Editing a minibinder against an archaeal PAC2 family protein

Target, a PAC2 family protein from Archaea: MKHTTIFHKKKLKLKKPILIEGLPGIGLVGKLAADHLIKELKAEKVAELYSPSFPHQVIMQKKGTLRMLKNRFYAWRNPKKNGNDLLILVGDVQAVTSEAQYEICGAMLDFFHHQGGSFIYTLGGYGMGTVLEKPRVLGSATHKELIPKHEKYGVVFGQSQGSIIGAAGLLLGLGKLRKMQGVCLMGETHGGYVDAKSAQAMLEVLCKALDIKVNLDKIVSRAKESEEFMKKMEQETQKQEKLAESLGKDSGLSYIR

Starting minibinder: DPRDRLLEIFVRMLQAGDDEADEQEARLRAAADEYADSDDGELVAELAELAIFMYREYRRRRQ

Every structure and every effect on binding described here was computed, and none was measured.

The first step made F10W and E46R in the starting design, which served as the baseline. Binder F10 had rested on target M233, while E46 lay against target V194, formed a salt bridge with R222 and hydrogen-bonded to S226. The result was a large predicted loss. The binder shifted, and although W10 gained hydrogen bonds to the target, R46 sat beside the like-charged R222. Repulsion is a plausible cause, though the two edits were not separated.

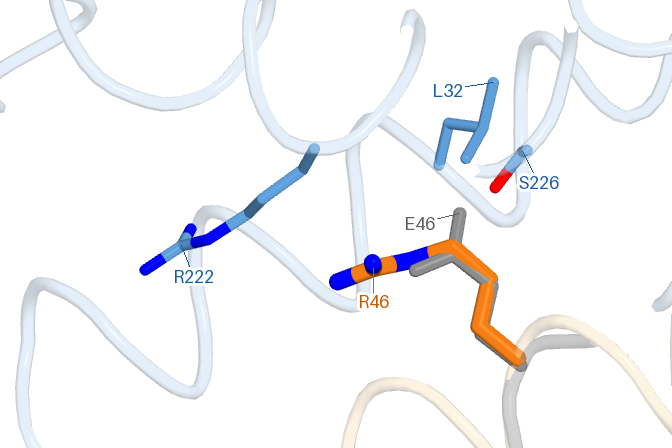
E46R with target L32, R222 and S226, the old binder overlaid on the new pose; in close-ups, old side chains are gray, new ones orange and target residues blue. Each close-up shows one of several predicted models, with close polar atoms joined by dashes; the description keeps to bonds found in a majority of the models.

Next came L14R, E57Q and Y58F. Binder L14 had touched target E236 and Q240, E57 had grazed G129, and Y58 had leaned on T237 and E241. Predicted affinity was essentially unchanged, and the baseline stayed. R14 met target T237 and hydrogen-bonded to Q240, while F58 had no lasting contact. This end of the interface seemed tolerant, unless opposing effects cancelled.

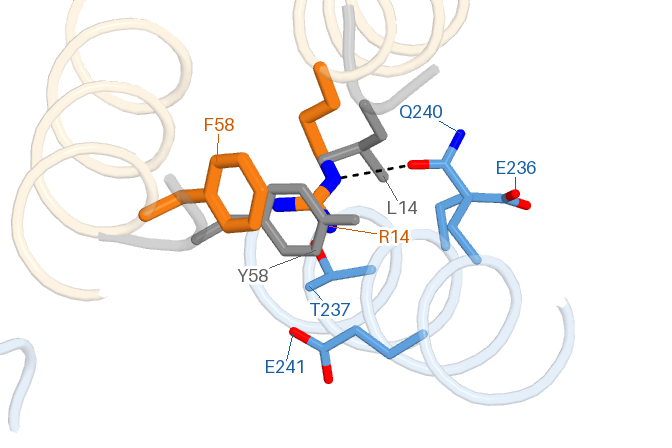
L14R and Y58F with target E236, T237, Q240 and E241.

The third step combined L43V, E49L and A51S, at binder positions that had contacted target E225, Y193 and M233, respectively. Computed binding went down. In a shifted pose, V43 and S51 only brushed the target, L49 met target K31, and binder E42 lost its salt bridge to R222. A shorter side chain at 43 and a polar one at 51 may have loosened the fit.

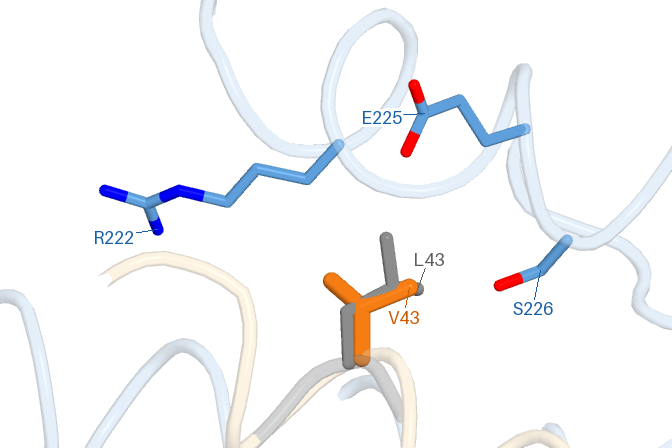
L43V with target R222, E225 and S226, the old binder overlaid on the new pose.

R3W and R61H replaced two binder arginines that had formed salt bridges, R3 with target E225 and R61 with E241. R3 had also lain against target F229. The calculation disfavored the pair. Neither new ring found a firm contact, and the binder moved, pulling its E46 away from target R222 and S226. Losing both charge pairs at once may have left it poorly anchored.

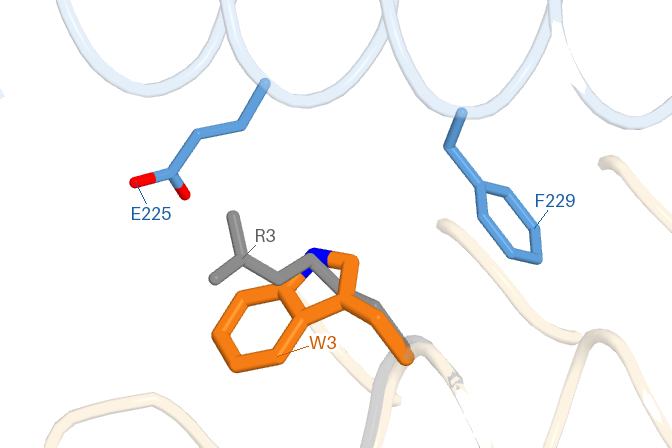
R3W with target E225 and F229, the old binder overlaid on the new pose.

Step five made A51L, F53R and E57I. Binder A51 had sat against target M233, F53 against G129, T130, V131 and H190, and E57 just within reach of G129. Predicted affinity fell sharply. The variant could not be placed with confidence, so there were no new contacts to interpret. Crowding at 51, or a charge replacing the well-nested ring at 53, could have been responsible.

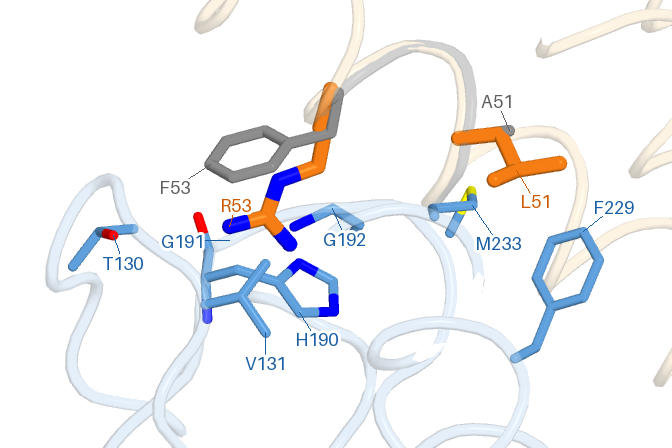
F53R and A51L laid onto the earlier pose, with target T130, V131, H190, G192, F229 and M233.

L6V, L14F and E46F followed. Binder L6 had touched target F229, L14 had touched E236 and Q240, and E46 had engaged V194, R222 and S226. This gave a large predicted loss. V6 and F14 stayed near their old partners, but the pose changed and F46 landed on target L28 and K31. Phenylalanine cannot pair with the charge of R222, which probably contributed.

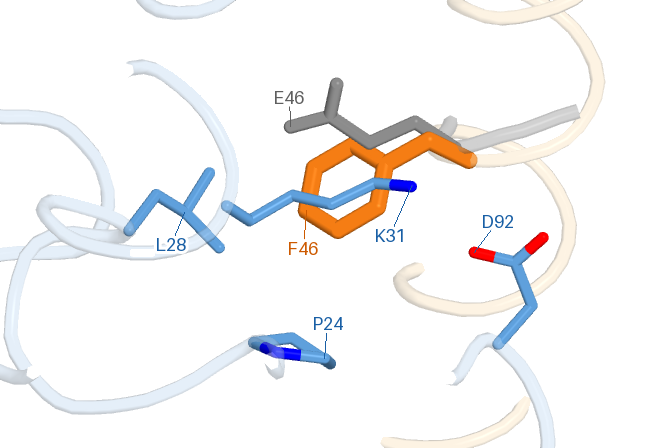
E46F with target P24, L28, K31 and D92, the old binder overlaid on the new pose.

The seventh step, E42P with E46D, altered both binder glutamates that had paired with target R222. Predicted affinity was lower. The binder slid, leaving P42 without a stable partner and D46 bridging to target K31, close to the like-charged D35. Proline removed a charge and, lacking a backbone amide hydrogen, may also have disturbed the binder's third helix.

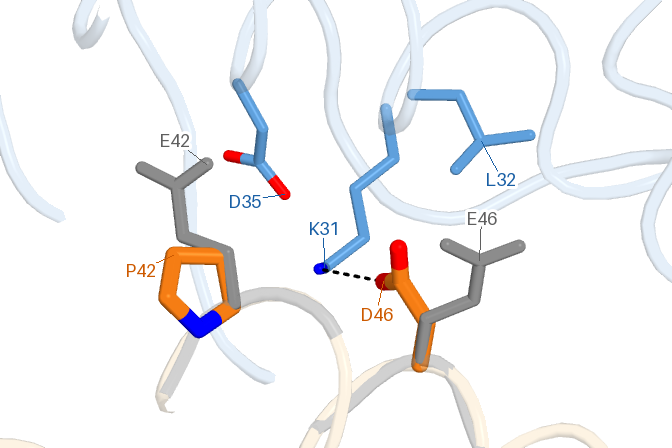
E46D and E42P with target K31, L32 and D35, the old binder overlaid on the new pose.

Step eight made D18P, E49S and Y58W. Binder D18 had no regular target contact, E49 had lain against target Y193, and Y58 against T237 and E241. Computed binding went up, and all three edits entered the baseline. S49 hydrogen-bonded to the backbone of target V194, W58 rested on T237, and P18 stayed off the interface. Binder F10 and L14 also reached T237, and E46 gained a hydrogen bond to the backbone of target A196. The small serine may have let the helix settle closer, but no edit could be credited alone.

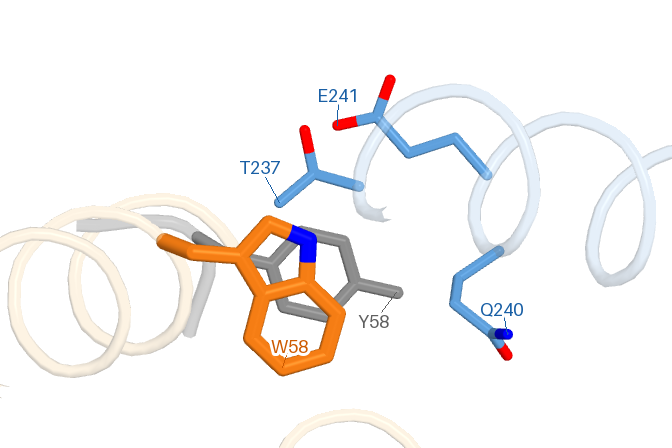
Y58W with target T237, Q240 and E241.

A31V and E46D were then made together. Binder A31 had been clear of the target, whereas E46 contacted V194, paired with R222 and hydrogen-bonded to A196 and S226. The calculation favored this variant, which became the baseline. V31 made no persistent contact, and D46 kept V194 and the salt bridge but lost the two hydrogen bonds, so the contacts did not explain the gain. The contrast with step seven suggested that aspartate suited this position when E42 was retained, although the rest of the binder also differed.

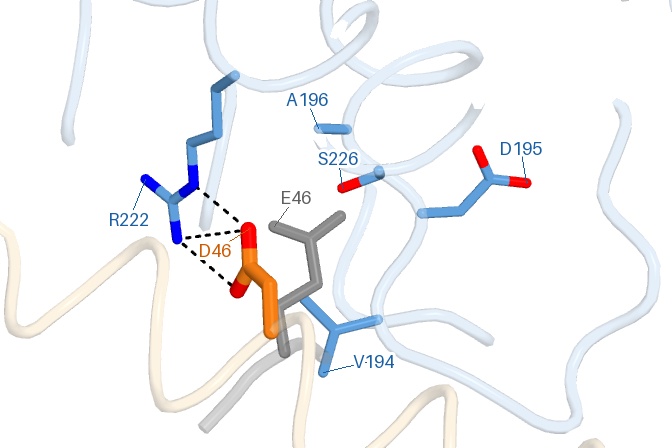
E46D with target V194, D195, A196, R222 and S226.

The tenth step paired L14R with D46W. Binder L14 had by now been touching target E236, T237 and Q240, and D46 had held V194 and R222. Predicted affinity decreased steeply. R14 hydrogen-bonded to target T237 and Q240, and W46 lay across V194, A196 and R222 with a backbone hydrogen bond to V194, but no salt bridge. Since L14R had been tolerated in step two, D46W was the likelier cause: extra contact apparently could not replace the charge pair.

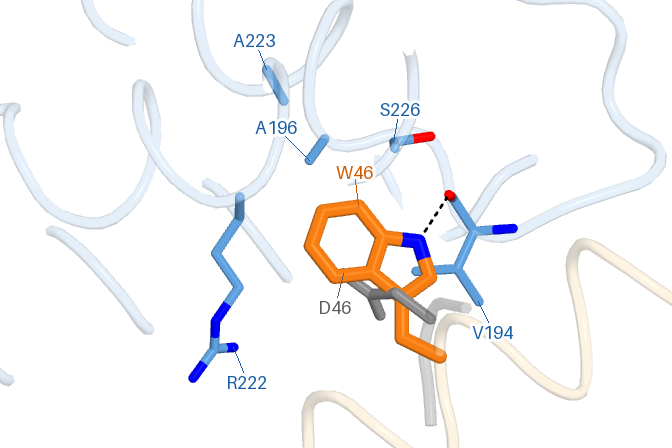
D46W with target V194, A196, R222, A223 and S226.

R3P, M13S and L50M came next. Binder R3 had paired with target E225, M13 had no settled contact, and L50 had nestled among Y193, S226, M230 and M233. Computed binding hardly moved, and the edits were not kept. P3 only skimmed target F229, while M50 retained its partners except M233. The R3 salt bridge thus looked dispensable, and methionine seemed a fair substitute for leucine.

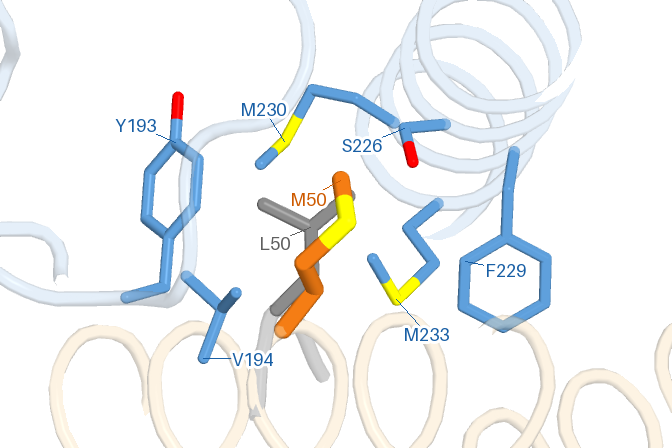
L50M with target Y193, V194, S226, F229, M230 and M233.

Step twelve made D46I, E57P and R61Q. Binder D46 had engaged target V194 and R222, while E57 and R61 had only marginal contact with H190 and E241, respectively. The calculation strongly disfavored the set. I46 met target L32 and V194 in an altered pose, and binder F53 left target H190. Losing the acid at 46 fitted the earlier pattern, though a proline within the helix at 57 could also have done harm.

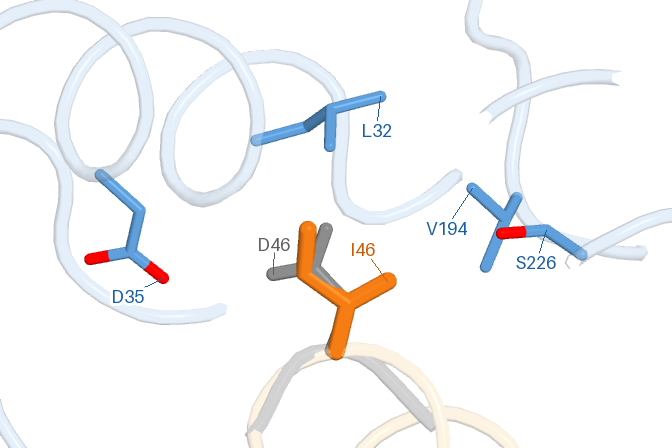
D46I with target L32, D35, V194 and S226, the old binder overlaid on the new pose.

E42Q and L50D changed a binder glutamate that had bridged to target K39 and R222, and the leucine set among Y193, S226, M230 and M233. Computed binding dropped a long way. The binder repositioned, with Q42 hydrogen-bonding to target D35 and D50 lying against V194 and M230. Burying a carboxylate beside nonpolar side chains is usually costly, and neutralizing 42 may have added to the penalty.

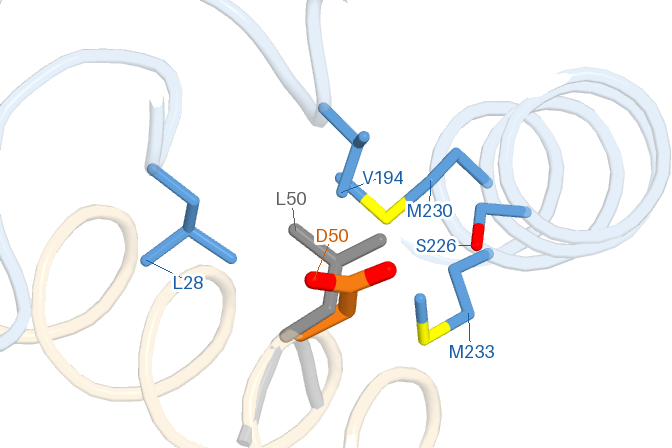
L50D with target L28, V194, S226, M230 and M233, the old binder overlaid on the new pose.

The fourteenth step made L50M and R56K. Binder L50 had occupied the hollow by target M230 and M233, and R56 had no consistent partner. There was no clear predicted gain or loss, so the baseline stood. M50 preserved the leucine's contacts, and K56 stayed free of the target. A flexible, nonpolar side chain of similar size appeared to fill the site equally well.

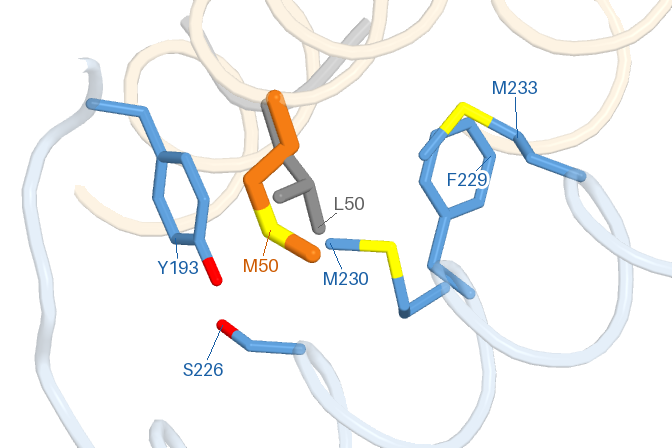
L50M with target Y193, S226, F229, M230 and M233.

L50M was then joined by R3M and R61Y. Binder L50 had sat in that same hollow, R3 had bridged to target E225, and R61 had skimmed E241. Predicted affinity was much lower. In a displaced pose, M3 touched target F229, Y61 grazed I256, and M50 traded Y193 for V194. Because L50M had been tolerated twice, suspicion fell on the arginine replacements. R61 was the one not yet changed without a loss, but its faint contact offered little explanation.

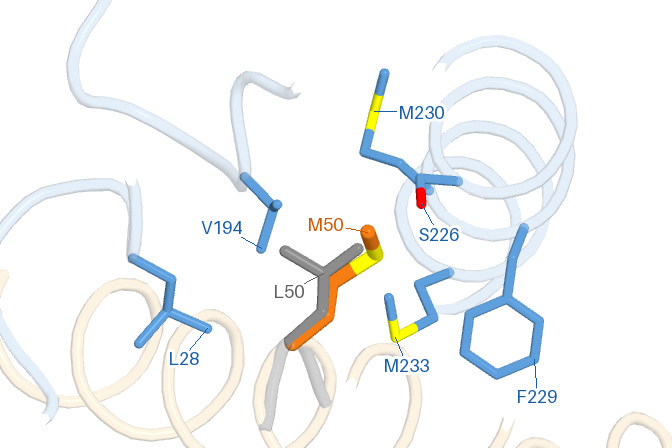
L50M with target L28, V194, S226, F229, M230 and M233, the old binder overlaid on the new pose.

Step sixteen made L7A and L43E. Binder L7 had spanned target F229, K232 and M233, and L43 had rested on E225. A large predicted loss followed. The pose shifted, A7 reached only M233, and E43 lay against target R222 and the like-charged E225. Reduced nonpolar contact and charge repulsion were both reasonable explanations.

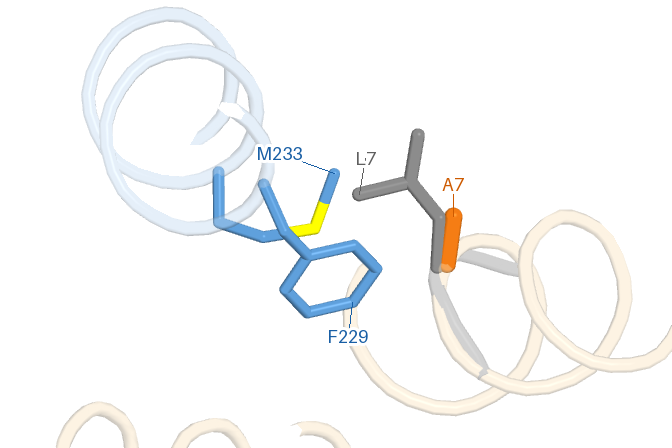
L7A with target F229 and M233, the old binder overlaid on the new pose.

L47T and L50Y altered neighbors on one face of the binder's third helix. L47 had contacted target S226 and F229, and L50 had contacted Y193, S226, M230 and M233. Predicted affinity decreased greatly. As the binder moved, T47 hydrogen-bonded to S226 but gave up F229, and Y50 reached target L28 and V194 while losing Y193 and M233. Threonine was probably too small and polar, or tyrosine too bulky, for this patch.

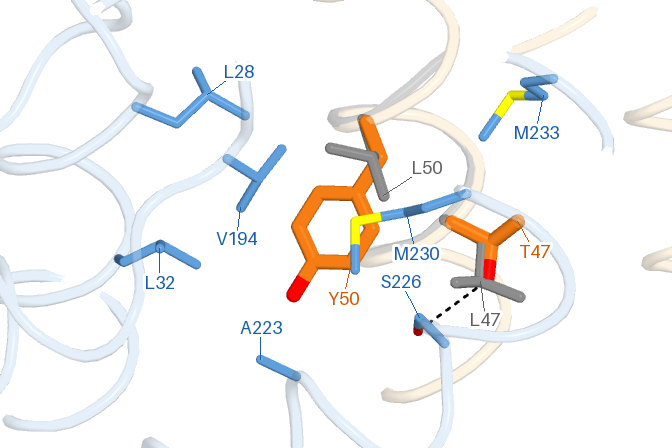
L50Y and L47T with target L28, L32, V194, S226, M230 and M233, the old binder overlaid on the new pose.

The best design overall was the baseline from step nine, carrying D18P, A31V, E46D, E49S and Y58W. It had a confidently modelled interface and higher predicted affinity than the start.

Final minibinder: DPRDRLLEIFVRMLQAGPDEADEQEARLRAVADEYADSDDGELVADLASLAIFMYREWRRRRQ

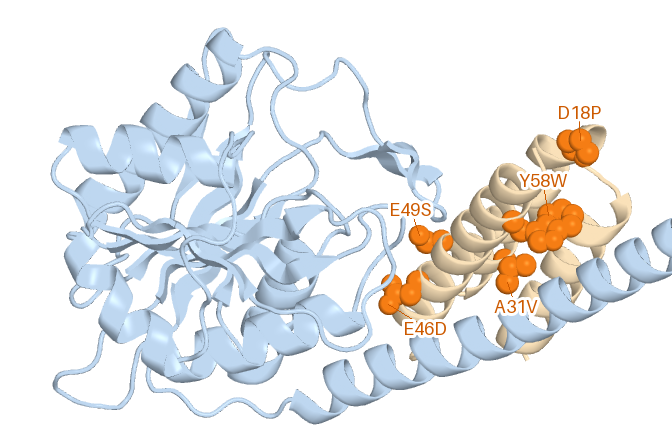
The whole final complex, with the target pale blue, the binder pale orange and side chains that differ from the start as orange spheres.

Taken together, the predictions favor a nonpolar binder face against target F229, M230 and M233, supplied by L7, F10, L47, L50 and M54, with leucine or methionine at 50. Beside it, they favor acids at binder 42 and 46 to pair with target R222, and leucine at 43, next to target E225. The best design also set an aromatic ring at 53 against target V131 and H190, a small hydrogen-bonding side chain at 49 by the backbone of V194, and tryptophan at 58 against T237 and Q240. Binder positions 14 and 56 appeared more forgiving.

The calculation disfavored variants with a basic, aromatic or aliphatic residue at binder 46, an acid at 43 or 50, tyrosine at 50, smaller side chains at 7 or 47, or replacements of E42, A51, F53 or R61. Since edits always came in groups, these preferences are inferences, best supported at 46 and 50, where several chemistries were compared.